# Nanobody swaps against an arsR-type helix-turn-helix protein

The target is an HTH arsR-type domain-containing protein from an unclassified Chitinophaga.

Target sequence: MRQPDPFQAIADPGRREILFLLSKEKLSMNALAENFDISRPAVSKHVKILYEAGLIMITEQGRERYCELSAGI

Starting nanobody, numbered sequentially along the chain: QVQLVESGGGLVQAGDSLRLACAASGITSSTYAMGWFRQAPGKEREYIARISPSGLLTYYADSVKGRYTISRDNAKNTAYLQMNSLKPEDTANYYCAAGKVYRRLDSEESVDYWGQGTQVTVSS

Modelled complex:
């Protein structure tokens, strides 16, 4: 079985910044996108990589999708 | 009450280097993006650099690219601006800025907190 390599998931500085922000609070996808000087599609791609590596969880609440660090990480 | 206090300004010769510091209090700086603006005599305040809350992402205005480096030490609630190869046109009052949204620190309308400023004068 192939699983995303956690080391590769955190190699990118933008993905490390996302994890840093989420270490402080749970943030919606929109709030994360607002915090970065990169395109919204690029932020979504980063979030997907982190999710598939098991580093974050994504929860739907109403029409919003919220990101937070995975428990035990 | 939030305070940003700049230090490190002064009079230097063209070609010299200078390092500015901005000490934050009343906030935990690691939850804020930080940046620097400057205002030369008779001109509008100009964005020059910003740094993300973790310190991993930096951005610079074209006017200072390659000469200035922004950094931060979150343990000290302090941001720094290293200025190299200074020119007389770098003479200005330099302001620290802080904001919760990293993108918005490139315009003064989006700054949440300002410092009082520190003067940098570069003689020819």
């Amino acid at each position: 079985m192939r699983q995303p390599d956690p080391f590769q998931a955190i190699a990118d500085p933008g993905r490390r910044e996302i994890l840093f922000l989420l270490s402080k609070e749970k943030l919606s996808m929109n709030a994360l996108a607002e915090n970065f000087d990169i395109s919204r599609p690029a932020v979504s791609k980063h979030v997907k990589i982190l999710y598939e590596a098991g580093l974050i969880m994504i929860t739907e609440q109403g029409r919003e999708r919220y990101c937070e660090l995975s428990a035990g990480i | 009450q939030v305070q940003l206090v700049e230090s490190g300004g002064g009079l230097v010769q063209a070609g010299d280097s200078l390092r500015l510091a901005c000490a934050a209090s009343g906030i935990t700086s690691s939850t804020y993006a930080m940046g620097w603006f400057r205002q030369a005599p008779g001109k509008e305040r100009e964005y020059i650099a910003r740094i993300s809350p973790s310190g991993l992402l930096t951005y610079y205005a074209d006017s200072v690219k390659g000469r200035y480096t922004i950094s931060r030490d979150n343990a000290k609630n302090t941001a720094y601006l290293q200025m190299n190869s200074l020119k007389p046109e770098d003479t200005a009052n330099y302001y620290c800025a802080a904001g919760k949204v990293y993108r918005r620190l490139d315009s003064e309308e989006s700054v949440d907190y300002w410092g009082q400023g520190t003067q940098v004068t570069v003689s020819s």

All structures and binding outcomes here are computed predictions, not measurements.

## Mutant 1

What does G55→L + R103→K, in the nanobody's CDR2 and CDR3, do to binding?

Prediction: The pair is expected to reduce affinity. Neither the start nor the mutant docks reliably, so contacts cannot explain why. The start remains the working design.

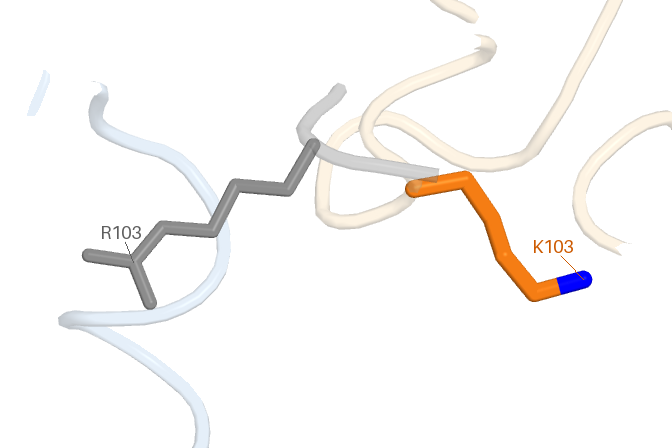
R103→K, with the old side chain gray and the new one orange; target residues, blue in these close-ups, are too distant to appear. Throughout, dashed lines are the polar contacts of just the one model drawn; some don't hold up in repeat predictions, and the text doesn't count them.

## Mutant 2

How does L56→E in CDR2 fare?

Prediction: It is expected to reduce affinity and is dropped. An acid replaces a hydrophobic side chain, but with no dependable pose for either, the cause is unclear.

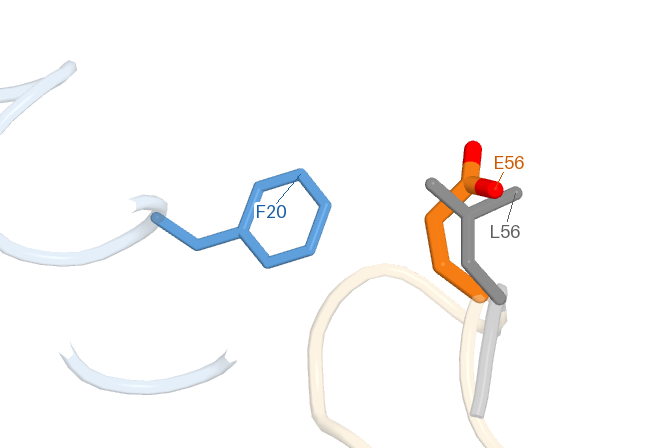
L56→E, shown with target F20.

## Mutant 3

What follows from S54→F + Y102→F, in CDR2 and CDR3?

Prediction: Reduced affinity is expected. Both swaps remove a hydroxyl, and the first adds bulk. Docking stays uncertain, and neither swap is kept.

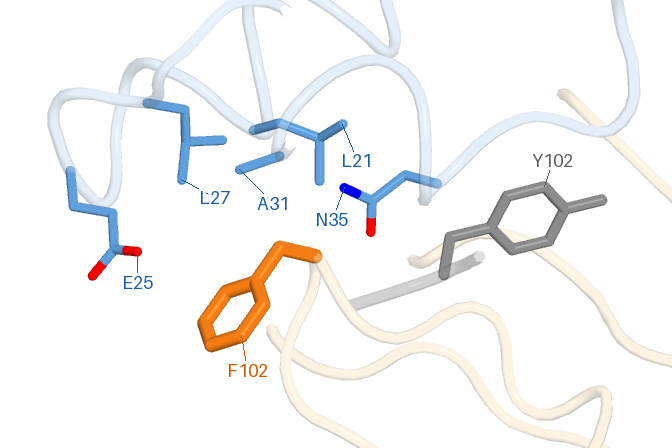
Y102→F, shown with target L21, E25, L27, A31 and N35.

## Mutant 4

What is the effect of G55→M in CDR2?

Prediction: This swap is expected to reduce affinity and is set aside. Glycine allows backbone shapes that methionine disfavors, which may matter, though there is no reliable pose to check.

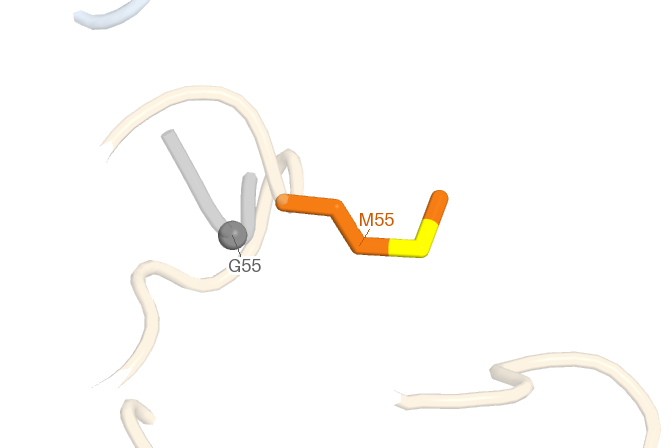
G55→M, with no target residue near enough to draw.

## Mutant 5

How does V101→I in CDR3 compare?

Prediction: Affinity is expected to stay about the same. The extra carbon leaves the pose unresolved, and the start is still the working design.

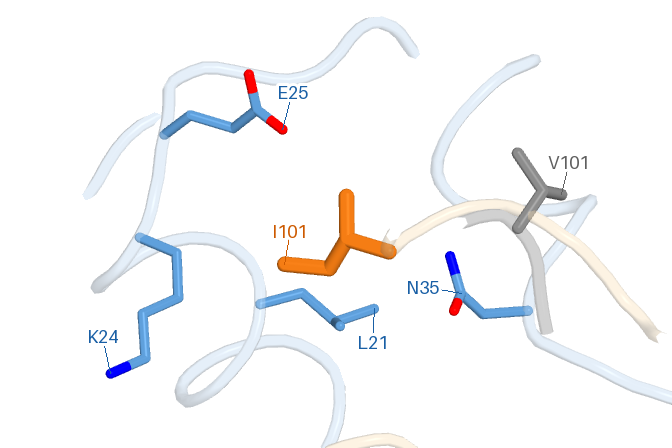
V101→I, shown with target L21, K24, E25 and N35.

## Mutant 6

What happens with T31→Y + S54→G + L56→F, across CDR1 and CDR2?

Prediction: The trio is expected to enhance affinity greatly, and it becomes the working design. A credible pose emerges along a target helix. Nanobody Y31 rests against target K24, and F56 lies across target P13, R16 and E17. The backbones of nanobody G54 and F56 both hydrogen-bond to target E17.

Aromatic rings suit proline and the hydrocarbon stretches of long charged side chains, while glycine may let the loop approach closely. No single swap can take the credit.

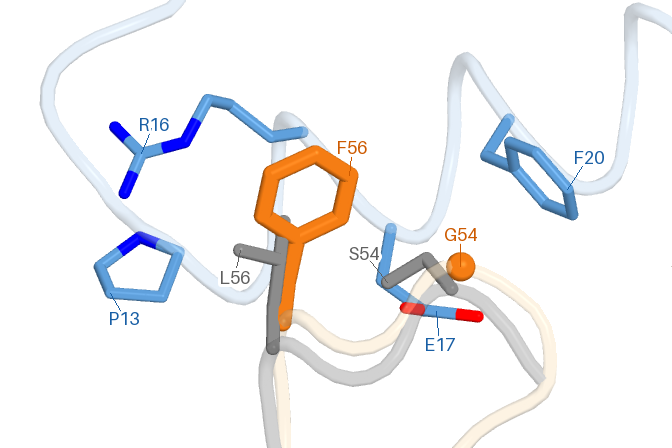
L56→F and S54→G, shown with target P13, R16, E17 and F20.

## Mutant 7

What does L57→I + V101→I, in CDR2 and CDR3, do?

Prediction: Enhanced affinity is expected, and both swaps join the working design. Each position keeps its partners: target P13, E17 and F36 for nanobody residue 57, and target E34 for residue 101.

The changes lie nearby. The nanobody's G55 backbone gains a hydrogen bond to target E17, and its Y102 now touches target F36 and hydrogen-bonds to D37. Nanobody P53 loses target F20, and R103 loses target F36. The loops may be seating better overall. V101→I alone changed little, but that was in an uncertainly docked design, so its share here is unknown.

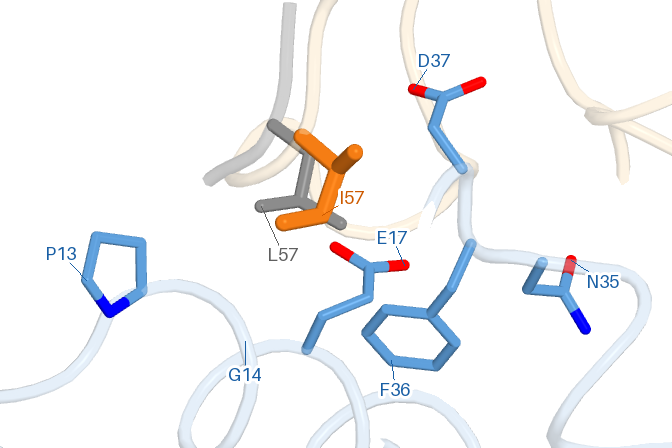
L57→I, shown with target P13, G14, E17, N35, F36 and D37.

## Mutant 8

How does G55→A + Y102→N + R103→Y, in CDR2 and CDR3, fare?

Prediction: The combination is expected to reduce affinity and is discarded. Nanobody A55 loses glycine's backbone hydrogen bond to target E17. The shorter N102 only grazes target E34 and N35, giving up tyrosine's packing and its bond to D37.

Nanobody Y103 reaches target F36 and D37 but lacks arginine's backbone-to-backbone bond with E34. That packing, and a restored contact between nanobody P53 and target F20, apparently cannot offset three lost hydrogen bonds.

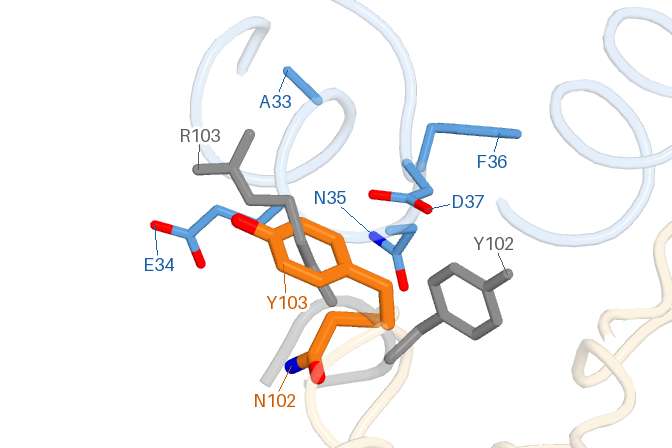
Y102→N and R103→Y, shown with target A33, E34, N35, F36 and D37.

## Mutant 9

What comes of F56→V + I101→L, in CDR2 and CDR3?

Prediction: These swaps are expected to reduce affinity sharply, and neither is kept. The mutant no longer docks reliably. Valine is probably too small to cover target P13, R16 and E17 as phenylalanine does, though reshaping the side chain beside target E34 could also contribute.

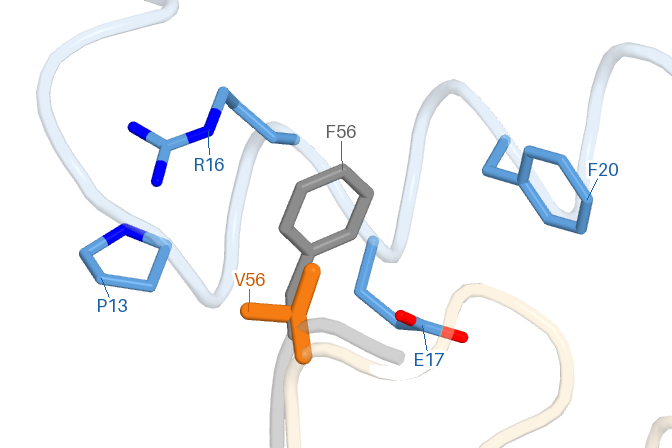
F56→V, shown with target P13, R16, E17 and F20.

## Mutant 10

What is the effect of S30→Y in CDR1?

Prediction: It is expected to reduce affinity, so the working design stands. Serine touches target F20 and hydrogen-bonds to K24, whereas tyrosine packs against both without that bond. Farther off, nanobody G55 loses its bond to target E17, and nanobody Y59 and Y102 lose interactions with target D37, although R103 regains target F36. The bulky ring may shift the whole nanobody.

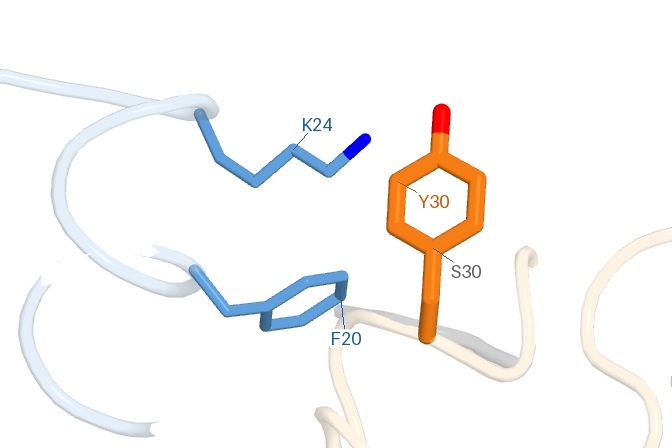
S30→Y, shown with target F20 and K24.

## Mutant 11

How does Y31→I + G54→S + F56→D, across CDR1 and CDR2, compare?

Prediction: A large reduction in affinity is expected, and the mutant is dropped. No dependable pose remains. The swaps remove both rings that arrived with mutant 6, along with its glycine. Nanobody D56 would also put a negative charge beside target E17, a plausible clash that is not tested alone.

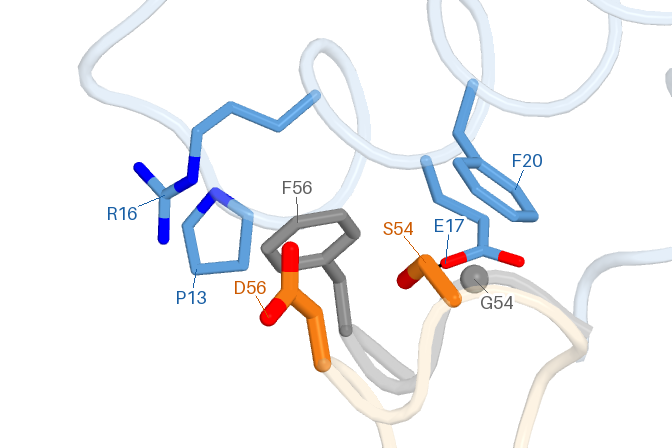
F56→D and G54→S, shown with target P13, R16, E17 and F20.

## Mutant 12

What does S30→G in CDR1 do?

Prediction: The swap is expected to enhance affinity and enters the working design. Glycine gives up serine's contact with target F20 and its hydrogen bond to K24, which it now merely brushes. However, neighboring nanobody Y31 spreads from target K24 onto L21, E25 and L27. Together with mutant 10, this suggests that room or flexibility at position 30 matters more than direct contact.

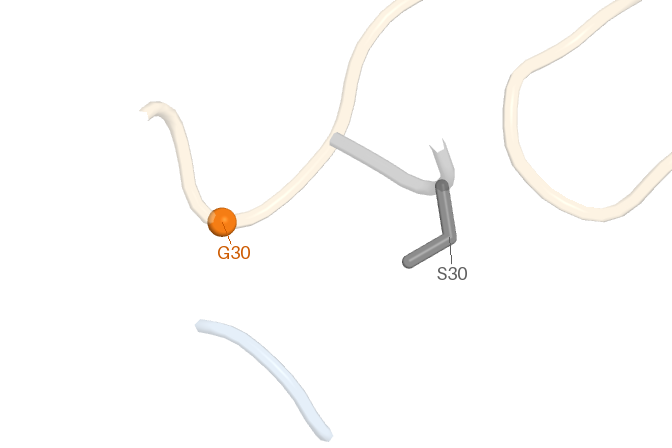
S30→G, with no target residue close enough to show.

## Mutant 13

What happens with Y31→W in CDR1?

Prediction: Tryptophan is expected to reduce affinity, so tyrosine stays. Of target L21, K24, E25 and L27, the new ring retains only K24. The salt bridge from nanobody K100 to target E25 also disappears. The larger ring probably fits poorly where the target helix gives way to a loop.

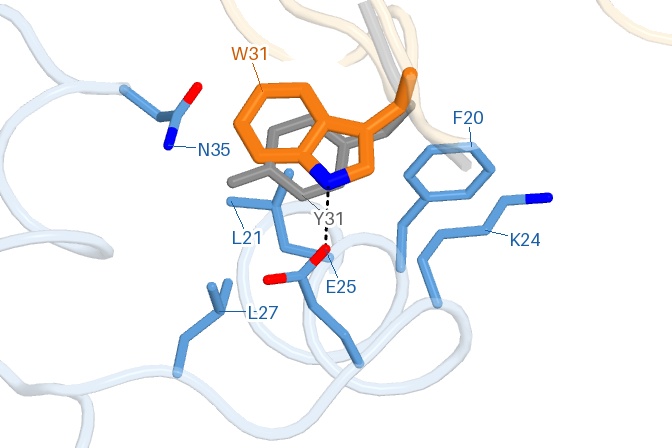
Y31→W, shown with target F20, L21, K24, E25, L27 and N35.

## Mutant 14

How does Y102→H in CDR3 fare?

Prediction: This swap is expected to reduce affinity greatly and is not kept. Tyrosine lies against target N35, F36 and D37 and hydrogen-bonds to D37, while histidine touches only target A31. Nanobody R103 also stops packing against target E34. The smaller, more polar ring seems unable to supply tyrosine's reach and surface.

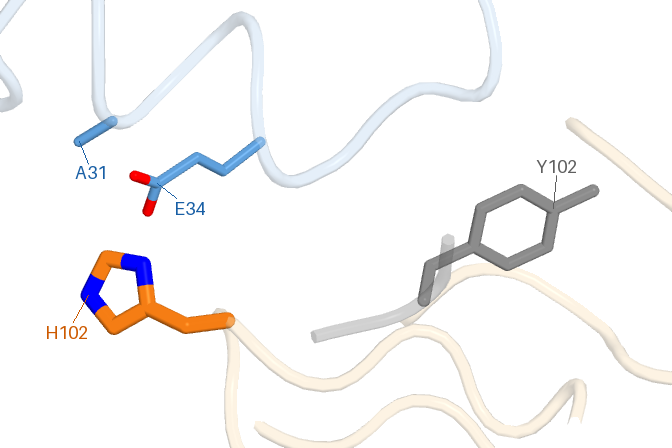
Y102→H, shown with target A31 and E34.

## Mutant 15

What follows from Y31→Q + R50→G + G55→A, across CDR1 and CDR2?

Prediction: Sharply reduced affinity is expected, leaving the working design unchanged. Nanobody Q31 makes no lasting contact, G50 forfeits arginine's salt bridge to target D37, and A55 loses the backbone bond to target E17.

Nanobody Y59, K100 and Y102 also let go of target D37, E25 and N35, respectively. A new salt bridge from nanobody R104 to target D37 apparently cannot compensate. The blame cannot be divided among the swaps.

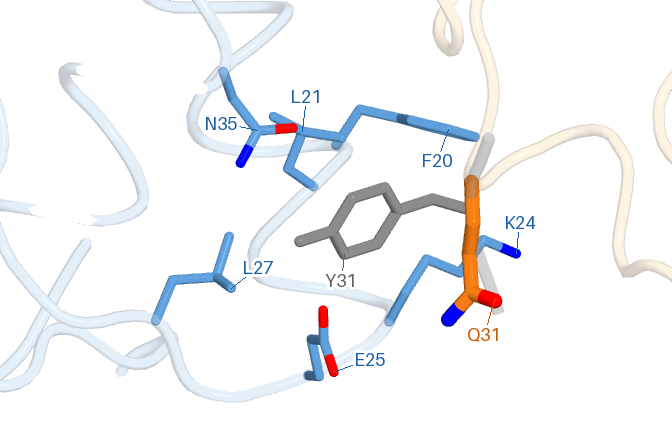
Y31→Q, shown with target F20, L21, K24, E25, L27 and N35.

## Mutant 16

What is the effect of I57→W in CDR2?

Prediction: It is expected to reduce affinity, and isoleucine is retained. Tryptophan keeps target F36, reaches G14 and I38, and hydrogen-bonds to D37, but abandons P13 and E17. A compact side chain bridging the target's helix and loop seems more valuable than these new contacts.

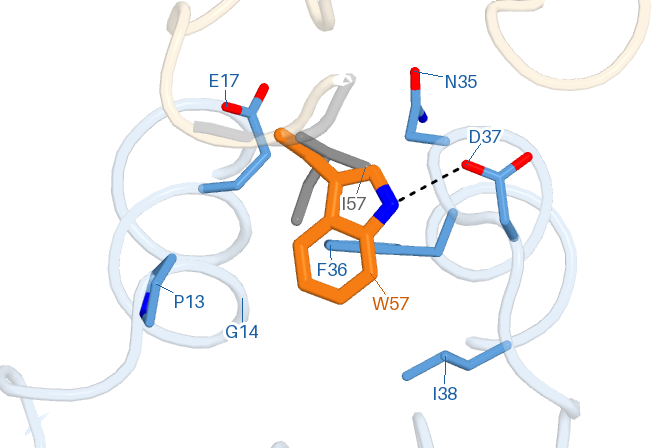
I57→W, shown with target P13, G14, E17, N35, F36, D37 and I38.

## What this target wants

The best design overall is mutant 12, carrying S30→G + T31→Y + S54→G + L56→F + L57→I + V101→I. It docks confidently and is expected to enhance affinity greatly over the start.

Final sequence: QVQLVESGGGLVQAGDSLRLACAASGITSGYYAMGWFRQAPGKEREYIARISPGGFITYYADSVKGRYTISRDNAKNTAYLQMNSLKPEDTANYYCAAGKIYRRLDSEESVDYWGQGTQVTVSS

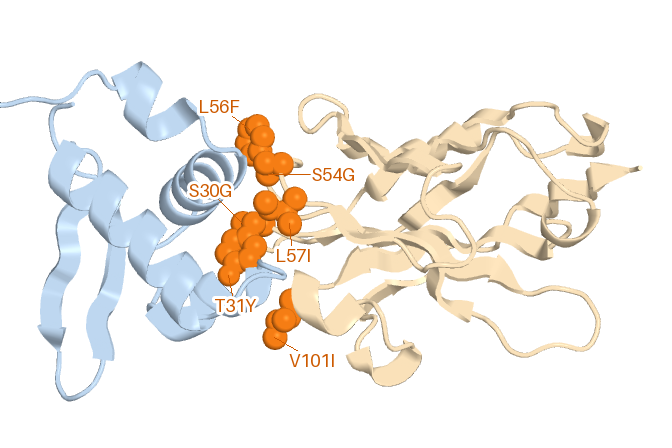
The final complex, with the target pale blue, the nanobody pale orange and side chains that differ from the start as orange spheres.

In CDR1, the predictions favor tyrosine at 31, covering target L21, K24, E25 and L27, with glycine beside it at 30.

In CDR2, they favor a loop that surrounds target E17 with hydrogen bonds, from the nanobody's S52 and its G54, G55 and F56 backbones. Hydrophobic packing comes from nanobody P53 against target F20 and L21, from the F56 ring over target P13 and R16, and from compact I57 between target P13 and F36.

In CDR3, they favor tyrosine at 102, which joins nanobody R50 and Y59 around target D37. Nanobody I101 and R103 meet target E34, and positively charged K100 pairs with target E25, though these positions are less well tested.

The predictions disfavor tyrosine at nanobody position 30, tryptophan at 31 or 57, and histidine at 102. Every mutant that replaces G55 or puts an acid at 56 also fares worse, although that evidence comes from combined swaps or uncertain poses.